Side-chain changes in an antibody against a DUF493 protein

The starting design is an antibody Fv set against a DUF493 domain-containing protein from Flavobacteriia. Its heavy chain lies mainly on the target's strands, while its light chain lies mainly along a helix.

Target sequence: MTNISQKSNDFYKRFEIQLKESQNWPGSYIFKFIIKNNSKDLDKLKMILSNYKGDLNVKSSDKGNYKSISFESFVISPSEVIDIYKRVSSLDNIISL

Starting design: VH: QVQLVQSGAEVKKPGASVKVSCKASGYTFTKYGMNWMRQAPGQGLEWMGWIVSNIDKITYADKFQGRVTFTLDTSISTAYMELSRLRSDDTAVYYCARTYDGPPYIVIPKWGQGTLVTVSS VL: DVVMTQSPLSLPVTLGQPASISCRSSQSLLQSNVLNFLHWYLQKPGQSPQLLIYLASLRDWGVPDRFSGSGSGTDFTLKISRVEAEDVGVYYCMQNLDSPWTFGQGTKLEIK

The two are predicted to dock like this:
Amino acid sequence: MTNISQKSNDFYKRFEIQLKESQNWPGSYIFKFIIKNNSKDLDKLKMILSNYKGDLNVKSSDKGNYKSISFESFVISPSEVIDIYKRVSSLDNIISL
Amino acid sequence: QVQLVQSGAEVKKPGASVKVSCKASGYTFTKYGMNWMRQAPGQGLEWMGWIVSNIDKITYADKFQGRVTFTLDTSISTAYMELSRLRSDDTAVYYCARTYDGPPYIVIPKWGQGTLVTVSS
Amino acid sequence: DVVMTQSPLSLPVTLGQPASISCRSSQSLLQSNVLNFLHWYLQKPGQSPQLLIYLASLRDWGVPDRFSGSGSGTDFTLKISRVEAEDVGVYYCMQNLDSPWTFGQGTKLEIK
């Protein structure tokens, strides 16, 4: 039986291939996330993303329960996209879209 | 390993409510979203909405707003869908389904076995 | 709402022959110039839907390589290179870029 870590690694390998085939690299990529409002998760996400050049846009939900985050970055390679997703996956209260 | 086991079939009269349960195992229950879909006899699939407790997000599809309620009991890893003021056209198989555990985390690979709800006059 | 239109709705196929199913969306499903939020499901008789293809072209774990997905933007195709008996059922495309998430009408594949 494949553990969760093994399934994630297998997914990332296939996802990297799709990224290679979809556009030229380096290239623009937009990351989208959802986080709980009024938490330290936004600060944690910003700390991760500060290692990468890009434009961050944050929108609150209509009821203020969560925030939607867009980060448009000029990414060197498909593997860099994967690395960013892997680093963000360490946060507990975030959904990567 | 990931399993979603739903409550059994129900027969209801118009005007009643139904509450379908979906017990999850094999993963950290609060980390993933739970979707609800339905399928009327001989018809296609319809998304009813989803609930994600770790970001306090509940979304109901507009068609069901005001009649459907999603809840979670995290102590027993169980999701619930309650549909009120039942009509005969609410007769359908109702499914719970969990999101994928890789990006994008909104892909839905794992569905429960379905719960037939029959609304008869 | 994003309308998903499948064709054909009924697809009789001889065993061992190829099959092709089209799905068209009323809006582009392309995000980040890379990702198409279009997924394919198979519902075998008496069963829950099972994921076949996600993000237009990625096969889910355990799905045979005779299934392939292609397309981008608004036009997508699922192909089965050689239809087998266990492929019988209803195929749905599904988008989840915009809420509410919507399915196509379904394509019933039958062995003739």
């Amino acid at each position: 039986m494949t553990n969760i870590s093994q399934k994630s690694n297998d997914f990332y390998k296939r996802f990297e291939i799709q990224l290679k085939e979809s556009q030229n690299w380096p290239g623009s990529y937009i990351f989208k996330f959802i986080i709980k409002n009024n938490s330290k998760d936004l600060d944690k996400l910003k700390m991760i993303l500060s290692n990468y050049k890009g434009d961050l846009n944050v929108k609150s939900s209509d009821k203020g329960n969560y925030k939607s985050i867009s980060f448009e970055s000029f990414v060197i390679s498909p593997s860099e996209v994967i690395d960013i997703y892997k680093r963000v996956s360490s946060l507990d209260n975030i959904i990567s879209l | 390993q990931v399993q979603l086991v739903q409550s059994g079939a129900e027969v209801k009269k118009p005007g009643a409510s139904v509450k379908v349960s979906c017990k999850a195992s094999g993963y950290t229950f609060t980390k993933y979203g739970m979707n609800w879909m339905r399928q009327a006899p001989g018809q296609g699939l319809e998304w009813m909405g989803w609930i994600v407790s770790n970001i306090d997000k509940i979304t109901y599809a507009d068609k069901f707003q005001g009649r459907v309620t999603f809840t979670l009991d995290t102590s027993i890893s169980t999701a619930y869908m309650e549909l009120s003021r039942l009509r005969s056209d609410d007769t359908a198989v109702y499914y719970c389904a969990r999101t994928y555990d890789g990006p994008p985390y909104i892909v839905i690979p794992k569905w429960g076995q379905g719960t037939l709800v029959t609304v008869s006059s | 709402d994003v309308v998903m239109t499948q064709s054909p709705l009924s697809l009789p196929v001889t065993l061992g022959q190829p099959a092709s199913i089209s799905c068209r969306s009323s809006q582009s499903l392309l995000q980040s110039n890379v990702l198409n939020f279009l997924h394919w499901y198979l519902q075998k008789p008496g069963q829950s839907p099972q994921l076949l293809i996600y993000l237009a072209s990625l096969r889910d774990w355990g799905v045979p390589d005779r299934f392939s997905g292609s397309g981008s933007g608004t036009d997508f195709t699922l192909k089965i290179s050689r239809v087998e008996a266990e492929d019988v059922g209803v195929y749905y495309c599904m988008q989840n870029l915009d809420s509410p998430w919507t399915f196509g009408q379904g394509t019933k594949l039958e062995i003739k």

Residues are numbered sequentially along each chain, not by an antibody convention. Heavy-chain CDR-H2 covers target I34, Y66 and I95, and CDR-H3 reaches from target F11 to L97. Light-chain CDR-L1 sits by target F15, Y29 and I30, and CDR-L2 faces target R14 and Q18. All structures and binding outcomes here are computed, and none has been measured. Each design makes one change to the working design, the best so far, and is compared with it.

The first change is light-chain S32V. This CDR-L1 serine rests against target Y29 and hydrogen-bonds to the backbone of target I30. The design comes out behind in the prediction. Its placement on the target is too uncertain to show new contacts, but valine has no hydroxyl, so loss of the hydrogen bond is a likely cause.

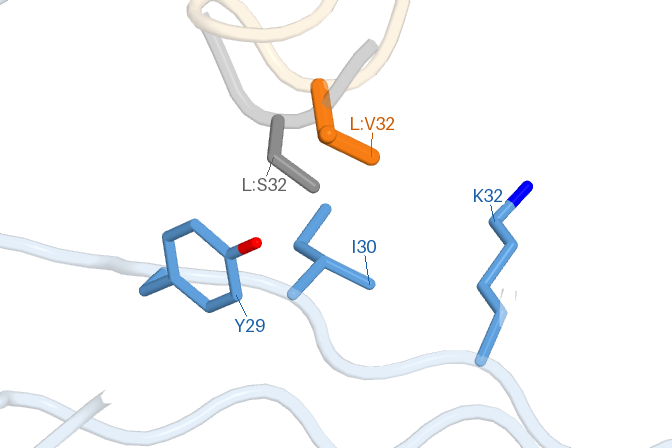
Light-chain S32V near target Y29, I30 and K32, with the old side chain in gray, the new one in orange and target residues in blue. Dashes in these pictures mark polar contacts in a single prediction; the text follows the consensus of the predictions, so the two can differ.

In the same loop, light-chain L35Y replaces a leucine that lies against target F15 on the helix. The change is computed to be unfavorable. No reliable bound arrangement emerges, so we can only suppose that the longer, rigid tyrosine fits poorly in the space leucine fills.

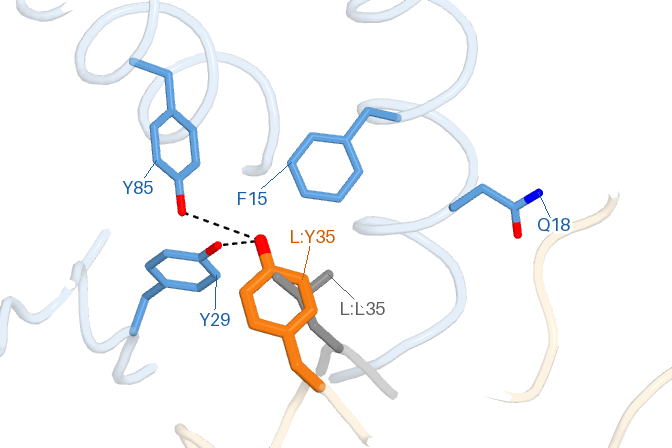
Light-chain L35Y with target F15, Q18, Y29 and Y85.

Light-chain L58Y makes the same substitution in CDR-L2, where the leucine touches target R14 and Q18. It is predicted to stabilize the complex greatly, and this becomes the working design. The tyrosine stays against target R14, reaches F11 and hydrogen-bonds to Q18, while several heavy-chain contacts rearrange. A ring with a polar tip probably suits this stretch of helix, where aromatic and polar side chains lie together.

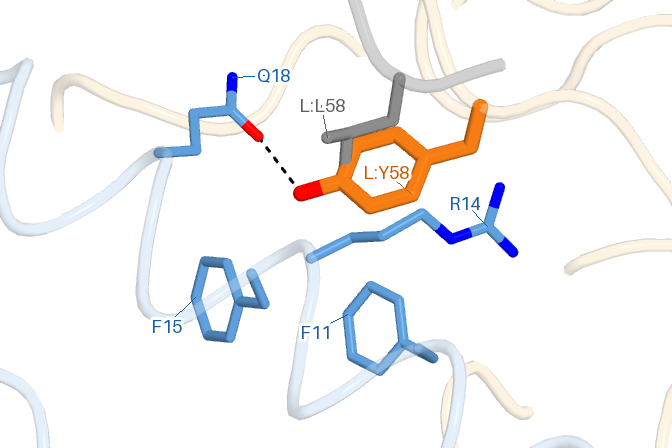
Light-chain L58Y with target F11, R14, F15 and Q18.

Light-chain Y58N exchanges that tyrosine, with its contacts to target F11, R14 and Q18, for a small amide. In the prediction it comes out far behind, so the tyrosine stays. Asparagine only grazes target R14 and Q18 and falls short of F11. Polarity alone seems insufficient here without the ring's reach and surface.

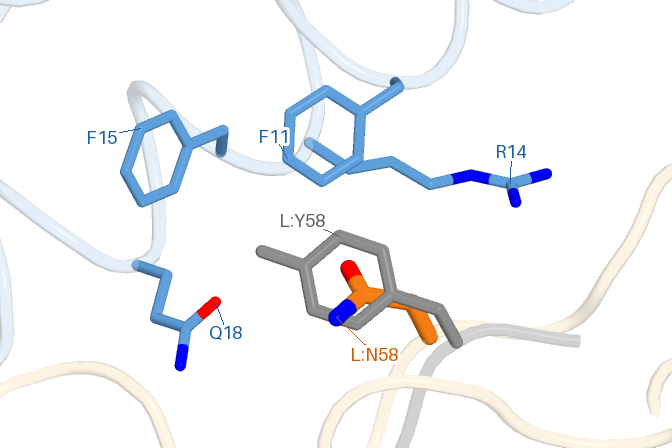
Light-chain Y58N with target F11, R14, F15 and Q18.

Heavy-chain K57L alters a CDR-H2 lysine that lies along target I34 and Y66 and hydrogen-bonds to the latter. The change is computed to be strongly unfavorable. Leucine touches both residues but cannot make the hydrogen bond, and a few contacts elsewhere are lost. Lysine offers a nonpolar stem with a charged tip, and the tip appears to matter.

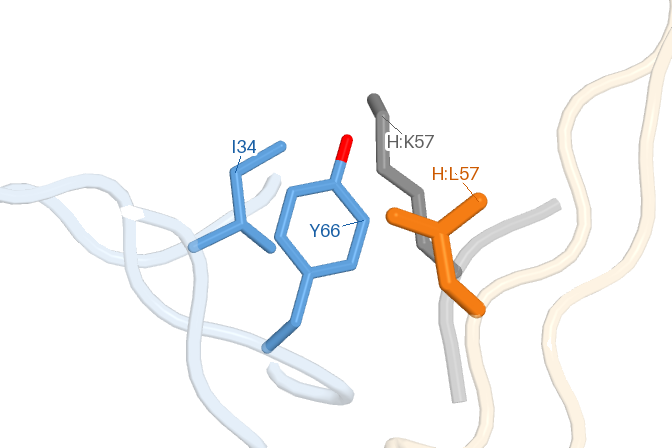
Heavy-chain K57L beside target I34 and Y66.

In CDR-H3, heavy-chain Y100T shrinks a tyrosine that leans on target K7. The prediction is essentially unchanged, and the working design keeps its tyrosine. Threonine hardly reaches target K7, which suggests that this contact contributes little.

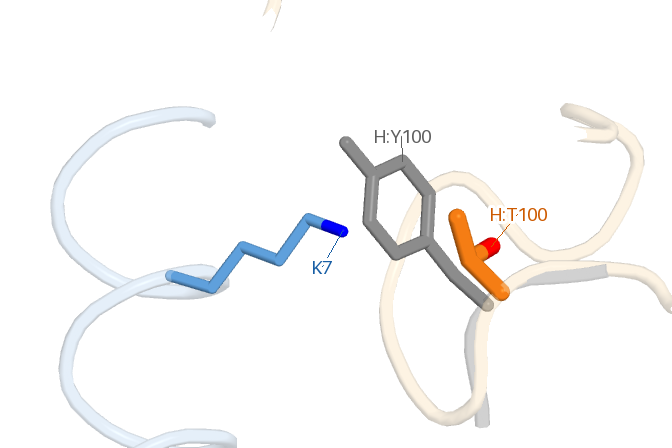
Heavy-chain Y100T beside target K7.

Light-chain Y54G removes a framework side chain that, in the working design, hydrogen-bonds to target R14. This is predicted to destabilize the complex severely. The antibody cannot be placed with confidence, so the reason is conjecture: glycine gives up the bond and the ring, and may also loosen the base of CDR-L2.

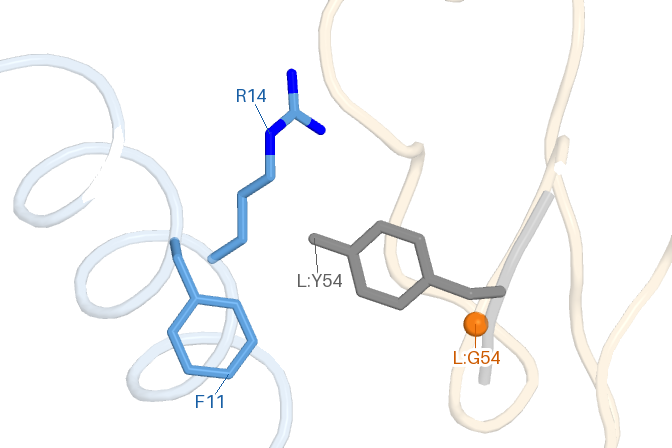
Light-chain Y54G with target F11 and R14.

Light-chain S32Y puts a large ring in place of the serine that touches target Y29 and bonds to the target I30 backbone. The design comes out far behind in the prediction, with no dependable geometry to inspect. Tyrosine has a hydroxyl too, but probably carries it too far out to serve the same backbone partner.

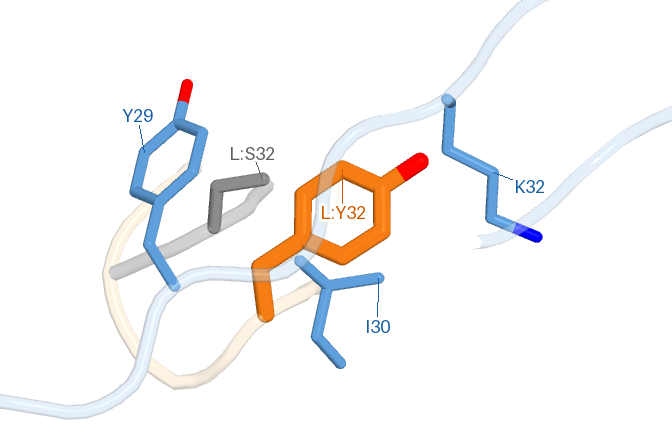
Light-chain S32Y near target Y29, I30 and K32.

With light-chain Y54E, an acid replaces the tyrosine that hydrogen-bonds to the positively charged target R14. The computed effect is strongly unfavorable, and the bound structure is again uncertain. Taken with the glycine result, this suggests that the position needs the tyrosine's bulk and shape, which a complementary charge does not replace.

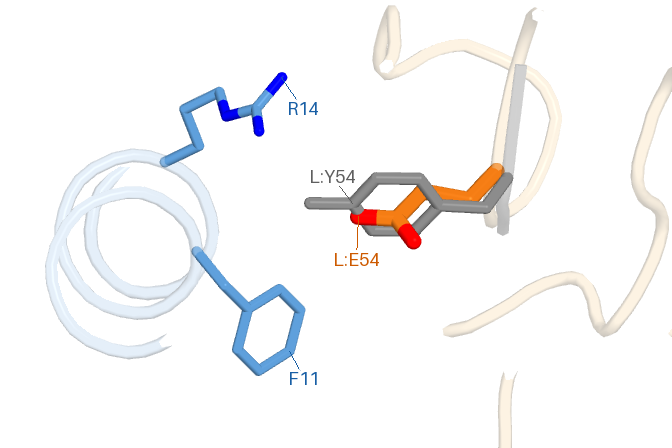
Light-chain Y54E, laid onto the earlier design's pose, with target F11 and R14.

Heavy-chain I55V trims a CDR-H2 isoleucine nestled against target I34, I35, K36, N93, I94 and I95. It comes out ahead in the prediction and is carried forward. Valine keeps the contacts with the target isoleucines, while heavy-chain D56 now meets target N65 and heavy-chain K57 leaves target I34. The smaller branched side chain may let the loop settle more comfortably on these hydrophobic strands.

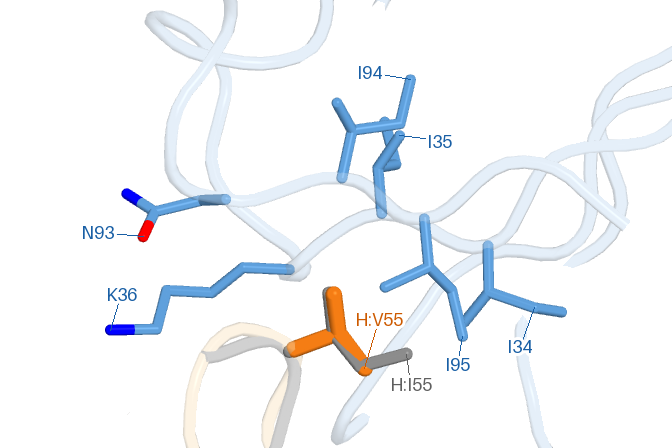
Heavy-chain I55V among target I34, I35, K36, N93, I94 and I95.

Light-chain S32N places an amide where serine touches target Y29 and hydrogen-bonds to the backbone of target I30. The change is computed to be favorable and joins the working design. Asparagine has the same partners, so the contacts alone do not explain the gain. Its bonding geometry may be better, and unlike valine or tyrosine it keeps a hydrogen-bonding group close to the loop.

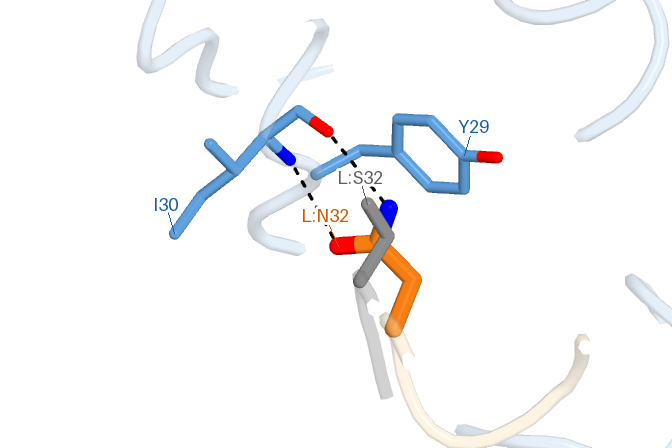
Light-chain S32N beside target Y29 and I30.

Heavy-chain P104R replaces a CDR-H3 proline that now sits among target F11, Y12 and Y85. It is predicted to destabilize the complex. Of those partners arginine retains only F11, and the backbone hydrogen bond from heavy-chain G102 to target S8 disappears. The compact proline likely both fits this aromatic cluster and holds the loop in shape.

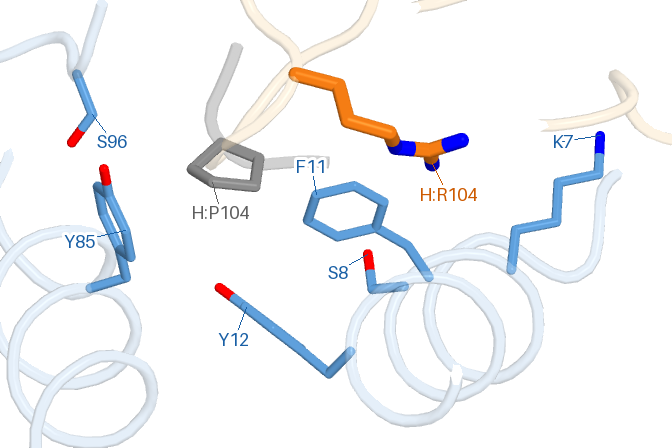
Heavy-chain P104R with target K7, S8, F11, Y12, Y85 and S96.

Light-chain S57D adds a negative charge in CDR-L2, where the serine hydrogen-bonds to target R14 through backbone and side chain. The design comes out behind in the prediction. Aspartate keeps the backbone bond, forms a salt bridge with target R14 and bonds to target Q18, but the heavy chain loses contacts with target S8, Y12 and I95. Those losses, or the cost of stripping water from a charge, may outweigh the local gains.

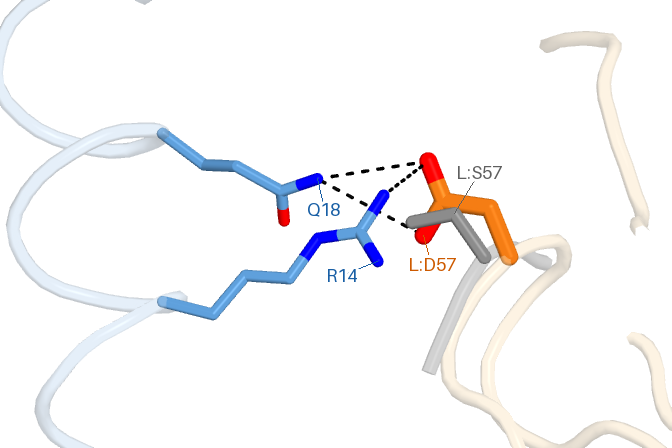
Light-chain S57D beside target R14 and Q18.

Heavy-chain D101F swaps a CDR-H3 aspartate that touches target I4 for an aromatic residue. The prediction puts it about level with the working design, and it is not kept. Phenylalanine meets target I95 instead, while heavy-chain W50 loses that residue and heavy-chain G102 loses its bond to target S8. Gains and losses plausibly cancel.

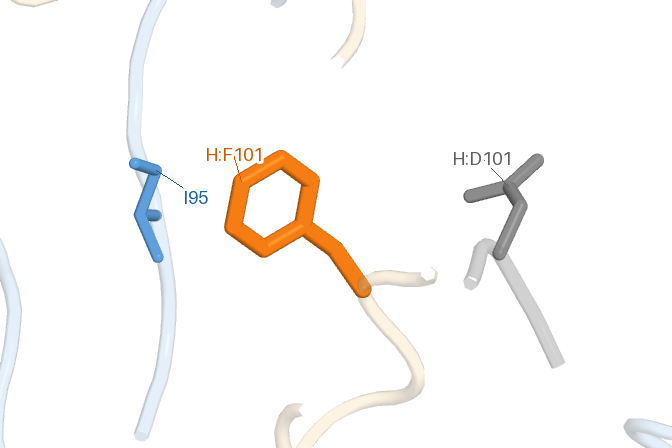
Heavy-chain D101F near target I95, with the old binder laid onto the new pose.

Heavy-chain P104N puts a small polar residue in place of the proline lodged against target F11, Y12 and Y85. This is computed to be highly unfavorable. Asparagine hydrogen-bonds to target Y12 and touches Y85 but gives up F11, and the loop's bond to target S8 is lost. As with arginine, the likely cost is proline's rigidity and nonpolar surface.

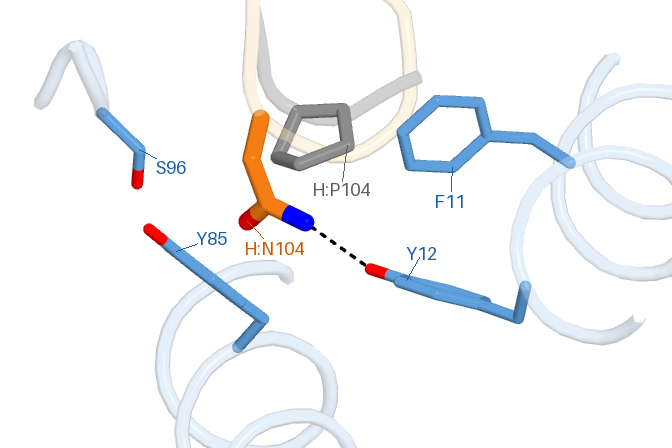
Heavy-chain P104N with target F11, Y12, Y85 and S96.

Heavy-chain D101H substitutes a polar ring for the aspartate beside target I4. The computed effect is roughly neutral, so aspartate remains. Like phenylalanine, histidine contacts target I95 as heavy-chain W50 lets go of it, and the bond to target S8 is lost. This looks like the same even trade.

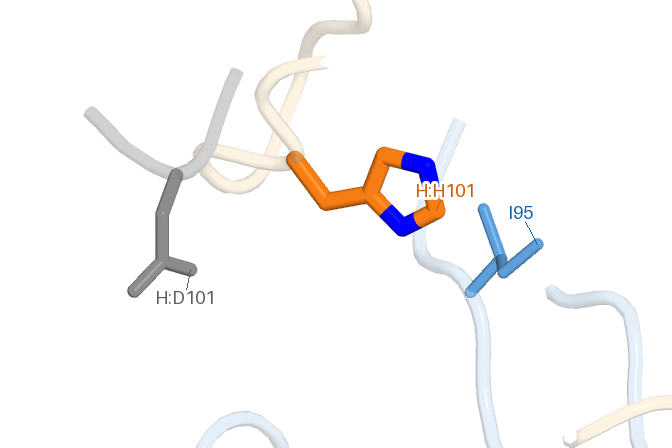
Heavy-chain D101H near target I95, with the old binder overlaid on the new pose.

Heavy-chain D101L turns the same aspartate, still against target I4, into an aliphatic residue. It comes out neither ahead nor behind in the prediction and is set aside. Leucine also reaches target I95, with the same losses at heavy-chain W50 and G102. Such different side chains faring alike suggest a tolerant position.

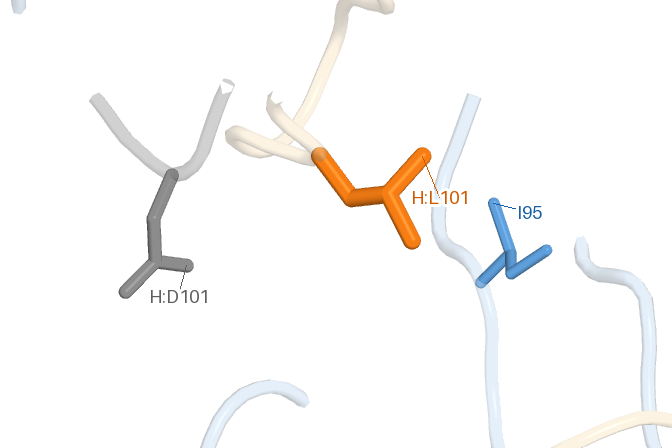
Heavy-chain D101L near target I95, with the old binder placed on the new pose.

Heavy-chain Y105H shortens a CDR-H3 tyrosine that lies against target F11, Y85 and L97 and hydrogen-bonds to target Y29 and Y85. Predicted stability stays about the same, and tyrosine is retained. Histidine keeps the interactions with target Y85 and L97, while heavy-chain V52 and I106 pick up target I95. A smaller polar ring seems adequate, perhaps helped by those added contacts.

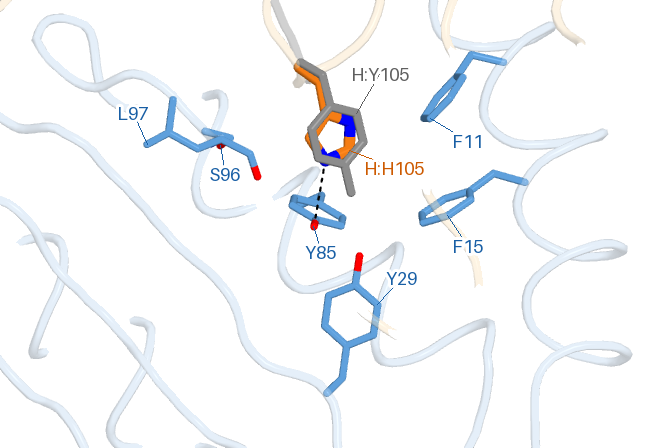
Heavy-chain Y105H with target F11, F15, Y29, Y85, S96 and L97.

The best design of the series carries heavy-chain I55V and light-chain S32N/L58Y. It comes out far ahead of the starting design in the prediction, and its interface is modelled with confidence.

Final design: VH: QVQLVQSGAEVKKPGASVKVSCKASGYTFTKYGMNWMRQAPGQGLEWMGWIVSNVDKITYADKFQGRVTFTLDTSISTAYMELSRLRSDDTAVYYCARTYDGPPYIVIPKWGQGTLVTVSS VL: DVVMTQSPLSLPVTLGQPASISCRSSQSLLQNNVLNFLHWYLQKPGQSPQLLIYLASYRDWGVPDRFSGSGSGTDFTLKISRVEAEDVGVYYCMQNLDSPWTFGQGTKLEIK

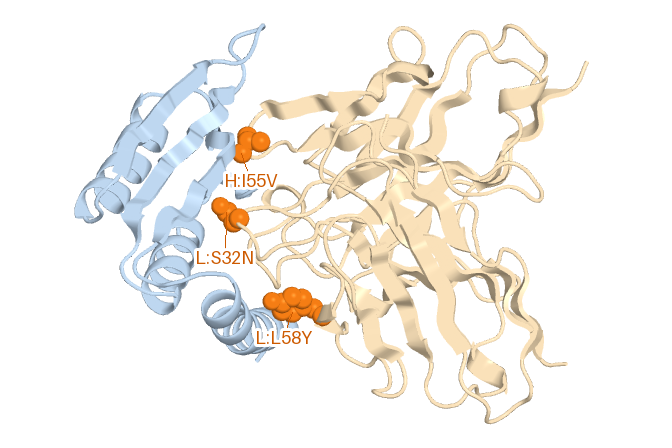
The whole final complex, with the target in pale blue, the binder in pale orange and the side chains that differ from the start as orange spheres.

Along the target's helix, the predictions favor aromatic coverage of F11, R14 and F15. Tyrosines at light-chain 54 and 58 supply it, with leucine preferred to tyrosine at light-chain 35. Heavy-chain 104 does best as proline, fitted among target F11, Y12 and Y85. On the strands, the predictions favor a compact hydrophobic valine at heavy-chain 55, a lysine at heavy-chain 57 that can hydrogen-bond to target Y66, and a short polar side chain at light-chain 32 for the backbone of target I30, with asparagine the best of those tried.

The predictions argue against a nonpolar or bulky residue at light-chain 32, loss of the rings at light-chain 54 and 58, removal of the polar tip at heavy-chain 57, and polar replacements for heavy-chain P104. They also disfavor acids at light-chain 54 and 57, despite the nearby target R14. Heavy-chain 100, 101 and 105 tolerate the substitutions tried, but none brings a clear computed gain.